Researcher: The target is a bacterial PIN domain nuclease, and the binder is a nanobody.

Target sequence: MKYLFDTHVMLWFLEDSDELSKRAKQILKNGEHELFWSAASYWELTVKLSLGKLKLQKGWQGLLEQEKKVNRIVDLPIYERHCEPHVTLPWIHRDPFDRLLICQAISEKLILLTKDETIRQYPVKTAW

Starting nanobody: EVQLVESGGGLVQAGGSLRLSCVASGIIISTHKMAWYRQPPGNERDWVATIRLLTLEYADSVKGRFTVSRDNAKNTLYLQMNSLEPEDTATYYCWDKRTDIWGQGTLVTVSS

Computed backbone of the complex, before any changes:
């Protein structure tokens, strides 16, 4: 199974947070699954840091890279084909980061690992 | 045996700075959820700051003035306290979530 998840889920996973459902933890820990994290989510992370809405410890870039490697999390670039579905994507969810992830998941046939009920209204597979 | 030992407390004038240390022994704290709490005289223990593997969080009363950090090589948790106010007077404790162990505390007194 191929899963895509956002910045919140990434941080919750790496920090063993109780915010993750039991099923989400099982999915993320199962070595048979392919785990993807988008450049859009990295961009979102940097936006939150610049605004002071998220605080990370010194050296976080190296720690994040190390944890991605250990957990076999694959970086997902943004390609034009990922953006094309956005033209017709209904305005149910307005967050531009989430809308891009939905489009990437549609284009790459990924399952979105999300607790956000609003995203279930789109033609994308979700799990939680 | 697992121990957390705080140090660096003392008497400081309002507007001053202190850095508290919490040295861990018997465990490696590099990935642990840890926190600073404080207990003002005659009051209950209040949460101050939390550090996790990546993320940091602060109580509203200390945001912008206090910084939590960790030095993995020294196995030590720090609390840098700037722009201290008399209301910051308290015994400060470090806490480790994984072991549920507290330090014995270090007293900070901020005079006006």

Where do they meet?

Modeller: The site comprises target L11, L14, E15, W60, L63 and E67 in helices, and target L54, K55, L56 and Q57 in a loop. The starting nanobody engages it through CDR2. Numbering is sequential along each chain. All structures and binding effects here are computed, not measured.

Researcher: Call the best binder so far the parent sequence. The first variant has I51→V, L54→E and L56→I. Binder I51 touches target Q57, binder L54 rests against target L11, W60 and L63, and binder L56 lies along target K55 to Q57. Beneficial, detrimental or neutral?

Modeller: Predicted to be strongly detrimental, with no reliable binding pose. Putting a charge among hydrophobic residues is a likely cause, though that change is not isolated.

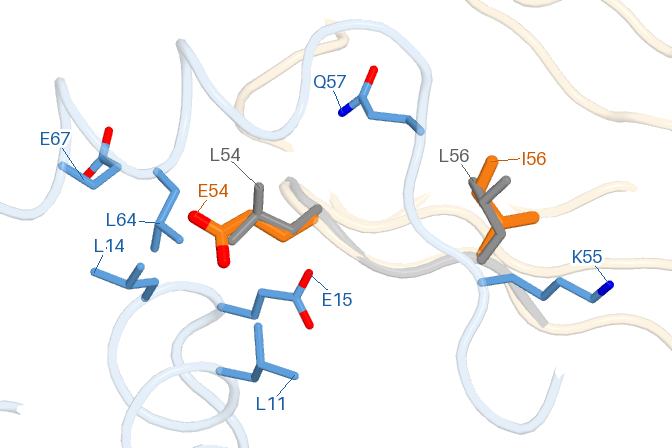
L54→E and L56→I overlaid on the parent's pose, with old side chains gray, new ones orange and target residues, including L11, K55 and Q57, blue. These views use one predicted model apiece and draw its polar contacts as dashes; the text counts only contacts that most of the models share.

Researcher: T31→S, H32→R and K33→T alter CDR1 residues with no steady target contact. Should I worry about binding?

Modeller: No, it is predicted to improve, and all three join the parent sequence. The new residues make no lasting contact either, so contacts do not explain the gain.

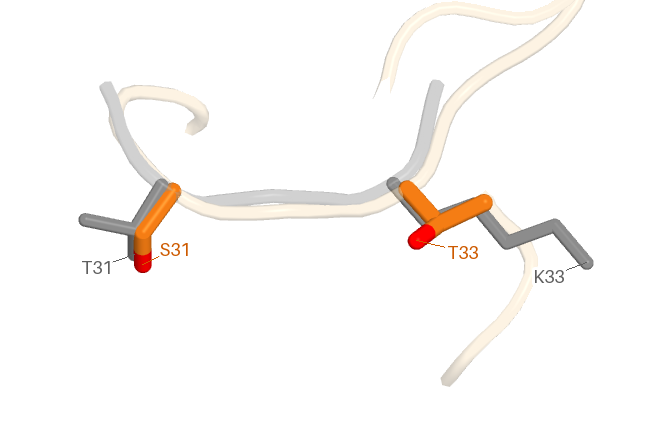
K33→T and T31→S, with no target residue near enough to draw.

Researcher: Next come R32→H, R52→G and, in CDR3, T99→S. Of these, only R52 touches the target, at E15. A step backward?

Modeller: Yes, predicted binding worsens greatly. The G52 backbone hydrogen-bonds to target Q57 and other contacts appear nearby, but binder T55 loses target L11. Glycine may loosen the loop, and it removes a positive charge beside target E15, but the other changes could contribute.

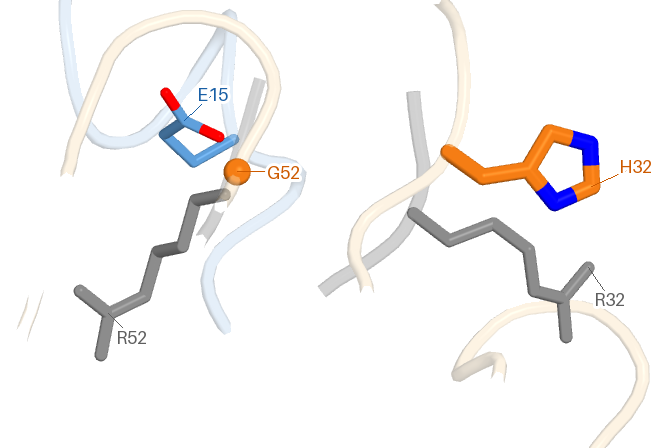
R52→G and R32→H with target E15.

Researcher: Binder L53 sits against target L14 and E67, binder T55 against target L11, E15 and L56, and binder L56 along the target loop. Would L53→K, T55→S and L56→F lose grip?

Modeller: Yes, the modelled grip loosens sharply, leaving no trustworthy pose. Lysine adds charge and serine drops a methyl group, so both may weaken hydrophobic packing.

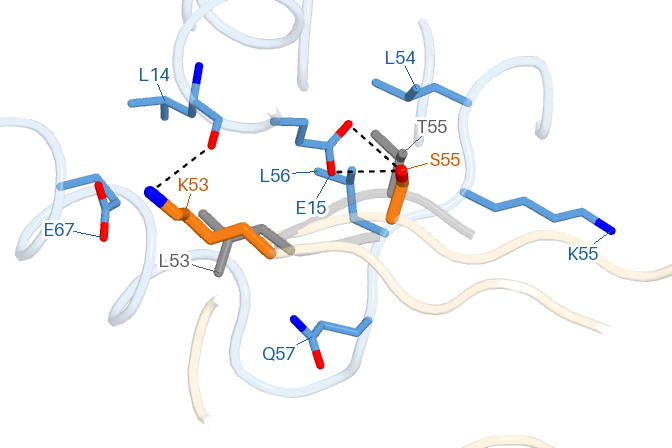
L53→K and T55→S with target L14, E15, L56 and E67.

Researcher: Binder T55 also hydrogen-bonds to target E15 through both side chain and backbone. True or false: T55→N alone boosts affinity.

Modeller: False; predicted affinity falls steeply, and no convincing pose emerges. Asparagine can hydrogen-bond too, but probably cannot match threonine's compact pairing of a hydroxyl for target E15 with a methyl for the neighbouring leucines.

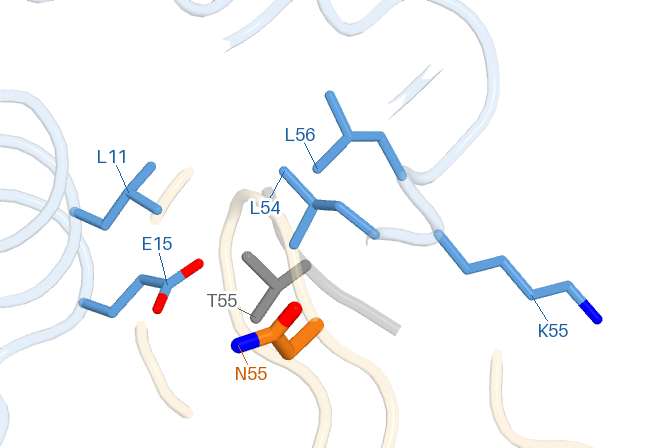
T55→N with target L11, E15 and L56.

Researcher: R52→Y, L53→A and L56→Y replace residues touching target E15, target L14 and E67, and the target loop, respectively. Which label fits: beneficial, detrimental or neutral?

Modeller: Detrimental by a wide predicted margin. The binder's placement becomes uncertain. Alanine may be too short to cover target L14, and either tyrosine could fit poorly.

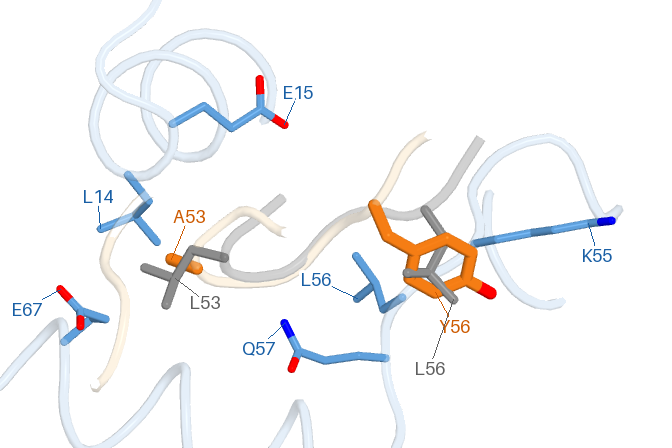
L53→A and L56→Y with target L14, K55, Q57 and E67.

Researcher: L53→F alone replaces the leucine against target L14 and E67. Should I be worried?

Modeller: Yes, binding is predicted to worsen, so the parent sequence keeps leucine. Phenylalanine retains those contacts and the backbone hydrogen bond to target Q57, and also reaches target L63. The contacts do not account for the loss.

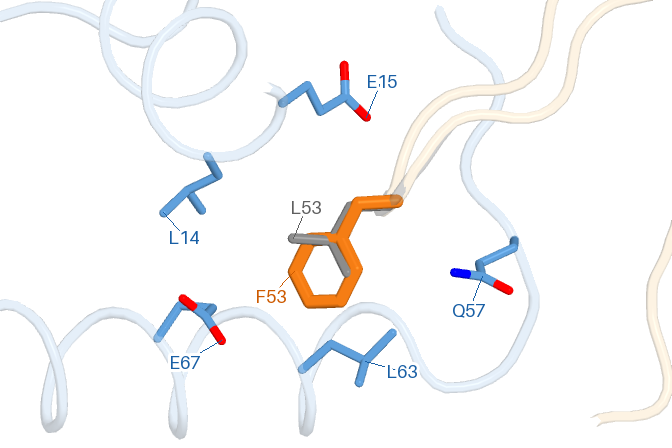
L53→F with target L14, L63 and E67.

Researcher: Would R52→N, L54→I and L56→Q set the binder back? The old residues meet target E15, the hydrophobic patch around target W60, and the target loop.

Modeller: Yes, a long way in the predictions, with no dependable pose. Isoleucine is still hydrophobic but branches nearer the backbone, which may spoil the fit. The two polar replacements could matter as much.

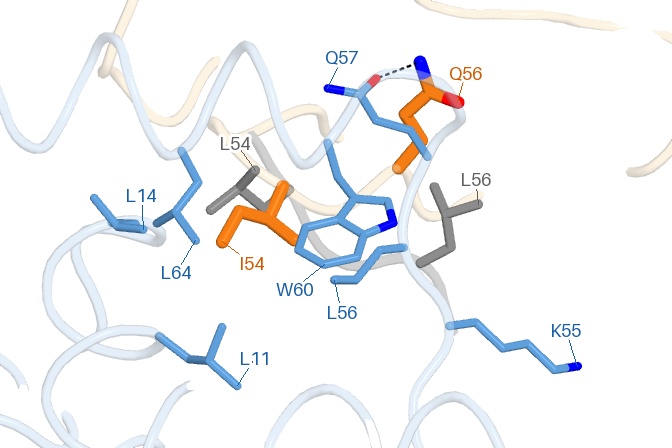
L54→I and L56→Q with target L11, K55, Q57 and W60.

Researcher: With R52→K beside target E15, L53→T beside target L14 and E67, and L56→Y along the target loop, would the grip slip?

Modeller: Yes, it is expected to loosen greatly, and the pose is unresolved. Threonine may offer target L14 too little hydrophobic surface, though its effect cannot be separated here.

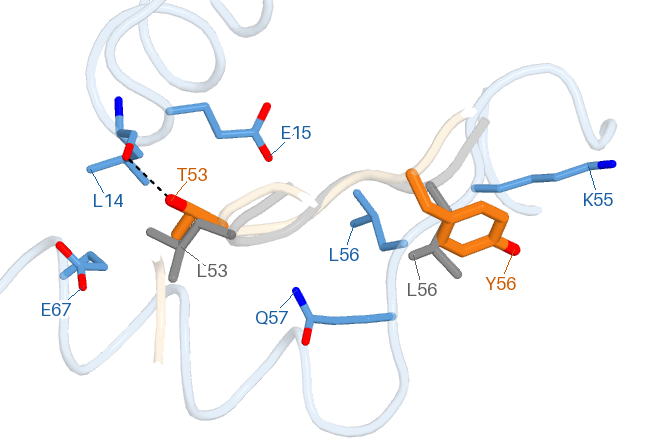
L53→T and L56→Y with target L14, K55, Q57 and E67.

Researcher: R52→E, L53→V and L56→Y alter those same contacts. True or false: affinity rises.

Modeller: False; computed affinity drops sharply, with no credible pose. Glutamate would put a negative charge near target E15, so repulsion is one plausible contributor.

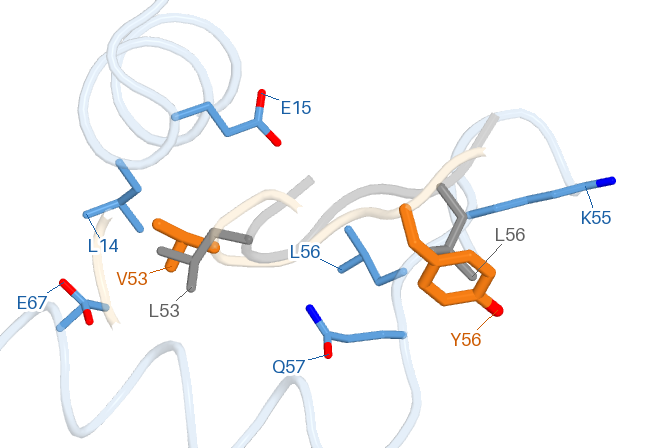
L53→V and L56→Y with target L14, E15, K55 and E67.

Researcher: Take L53→V by itself, where leucine meets target L14 and E67. Beneficial, detrimental or neutral?

Modeller: Heavily detrimental in the prediction, and enough alone to leave the pose in doubt. Being hydrophobic is evidently insufficient: valine is shorter and branches earlier, so it probably lacks leucine's reach.

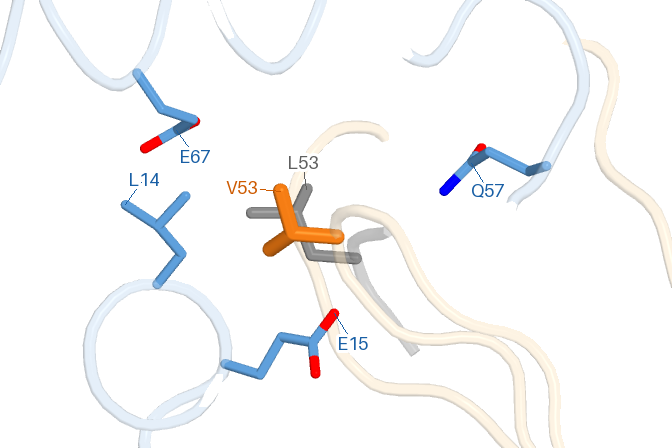
L53→V with target L14 and E67.

Researcher: L53→I, L54→W and T55→S replace neighbours that together cover target L11, L14, E15, L56, W60, L63 and E67. Is there cause for concern?

Modeller: Yes, predicted binding is far weaker, without a clear pose. Tryptophan may overfill the space leucine occupies, while the flanking changes may disturb packing.

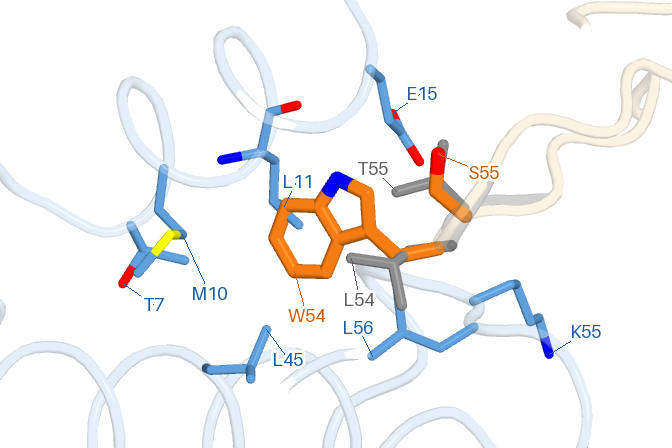
L54→W and T55→S overlaid on the parent's pose, with target M10, L11, E15 and L56.

Researcher: L53→N puts a polar group where leucine touches target L14 and E67. Is that a step backward?

Modeller: Yes, a large predicted one. Asparagine hydrogen-bonds to target E67 and the backbone of target L14, touches target E15, and keeps the backbone bond to target Q57. Those new bonds probably fail to repay the cost of shedding water and losing hydrophobic packing.

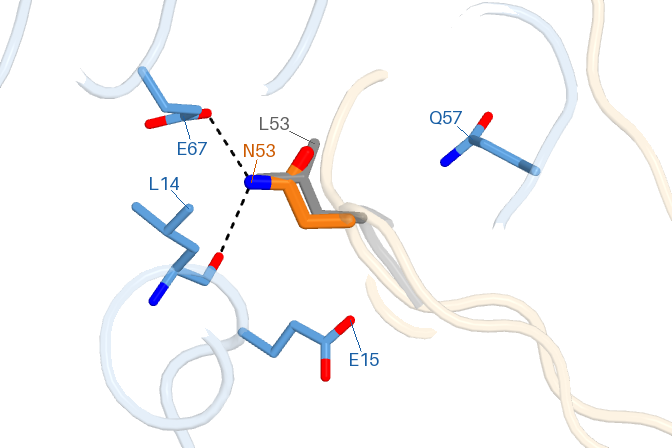
L53→N with target L14, E15, Q57 and E67.

Researcher: Would L53→F, L54→F and L56→E lose grip? These leucines contact target L14 and E67, the patch around target W60, and the target loop.

Modeller: Yes, the computed grip is much looser, and no pose is well supported. Adjacent rings may crowd the site, and glutamate may pack less well along the target loop.

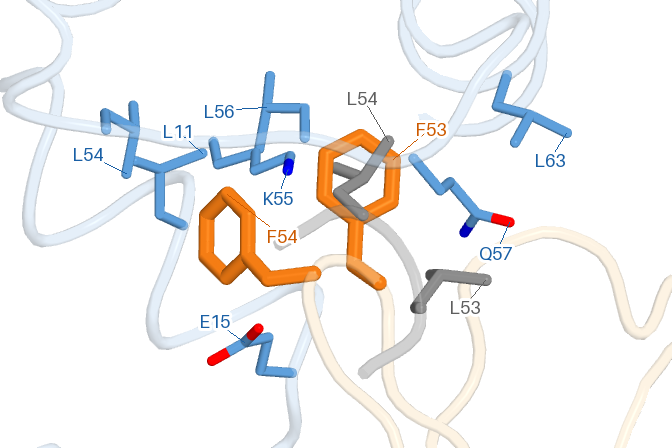
L54→F and L53→F with target L11, E15, Q57 and L63.

Researcher: Binder L53, L54 and T55 make backbone hydrogen bonds to target Q57, E15 or both. True or false: L53→Y, L54→P and T55→L raise affinity.

Modeller: False; expected affinity plunges, and the binder has no reliable placement. Proline lacks a backbone NH and leucine lacks threonine's hydroxyl, so the hydrogen-bond network probably suffers.

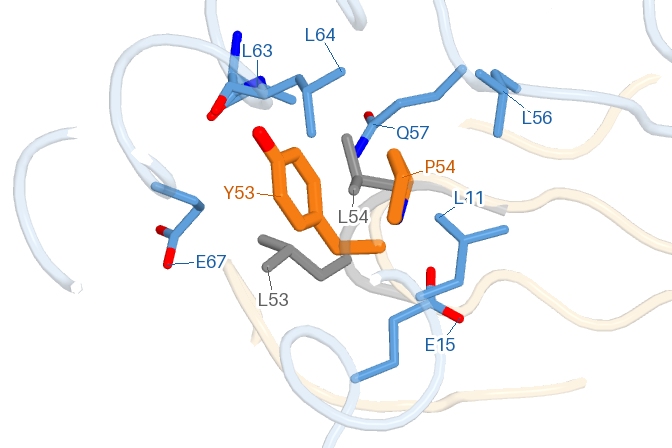
L54→P and L53→Y overlaid on the parent's pose, with target L11, E15, Q57 and E67.

Researcher: Binder R52 and T55 both touch target E15, and binder L56 pairs with the backbone of target K55. How would you label R52→S, T55→D and L56→Q?

Modeller: Predicted to be very detrimental, with the pose uncertain. Removing a positive charge and adding a negative one beside target E15 is likely unfavourable.

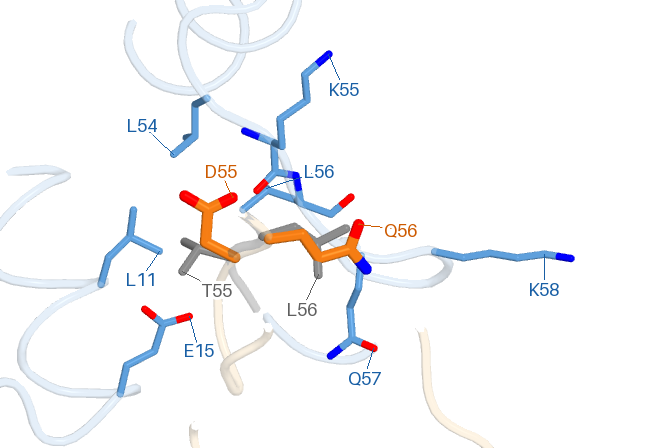
T55→D and L56→Q overlaid on the parent's pose, with target L11, E15, K55 and Q57.

Researcher: S31→R replaces a CDR1 serine that has no stable target contact. Should I worry about it?

Modeller: No, it is predicted to enhance binding, and it enters the parent sequence. R31 forms a salt bridge with target E67. Its long, positive side chain apparently spans a gap that serine cannot.

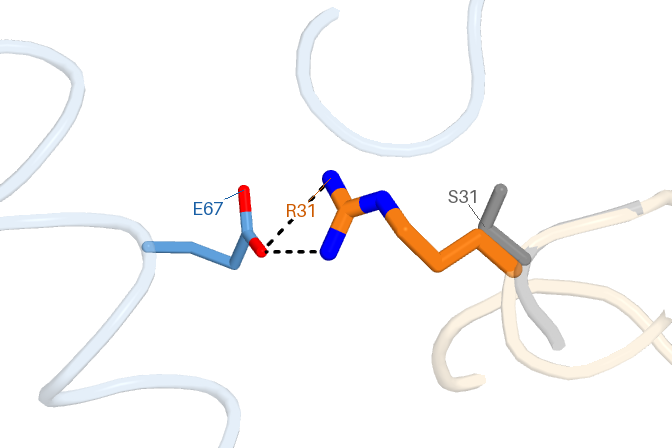
S31→R with target E67.

Researcher: Would I28→D, R52→K and L53→F be a step backward? Binder I28 has no steady contact, R52 touches target E15, and L53 meets target L14 and E67.

Modeller: No, a predicted step forward, and all three are kept. D28 makes no steady contact, K52 stays against target E15, and F53 adds target L63. Binder R31 also gains a hydrogen bond to the backbone of target L14. Since L53→F alone hurt an earlier parent, either the ring suits its new surroundings or the other changes outweigh its cost.

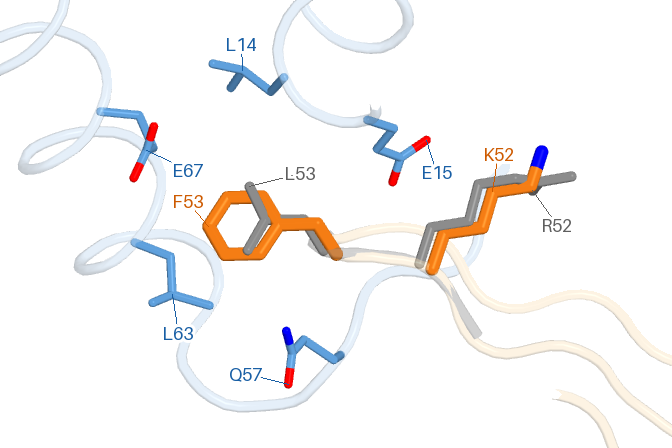
L53→F and R52→K with target L14, E15, L63 and E67.

Researcher: Which design is best overall?

Modeller: That last variant, predicted to bind far better than the start. It carries I28→D, T31→R, H32→R, K33→T, R52→K and L53→F, and its interface is modelled with confidence.

Final sequence: EVQLVESGGGLVQAGGSLRLSCVASGIDISRRTMAWYRQPPGNERDWVATIKFLTLEYADSVKGRFTVSRDNAKNTLYLQMNSLEPEDTATYYCWDKRTDIWGQGTLVTVSS

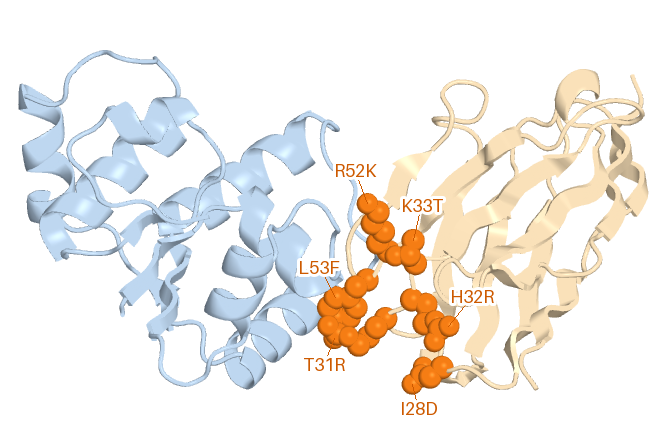
The final complex, with the target pale blue, the binder pale orange and side chains that differ from the start as orange spheres.

Researcher: What does this target want from a binder?

Modeller: The predictions favour an intact CDR2 core: binder L54 against target L11, W60 and L63, binder T55 hydrogen-bonded to target E15, and binder L56 along the target loop. Those two leucines change only in combinations, so their individual requirements are less certain.

Binder position 53 favours a sizeable hydrophobic side chain: leucine, or phenylalanine in the final combination. The better designs keep arginine or lysine at binder position 52 beside target E15, and arginine at binder position 31 adds a salt bridge to target E67.

The predictions argue against short or polar residues at binder position 53, against asparagine at 55 and, more tentatively, against acidic residues in this core. They also show that extra contacts alone need not mean a better design.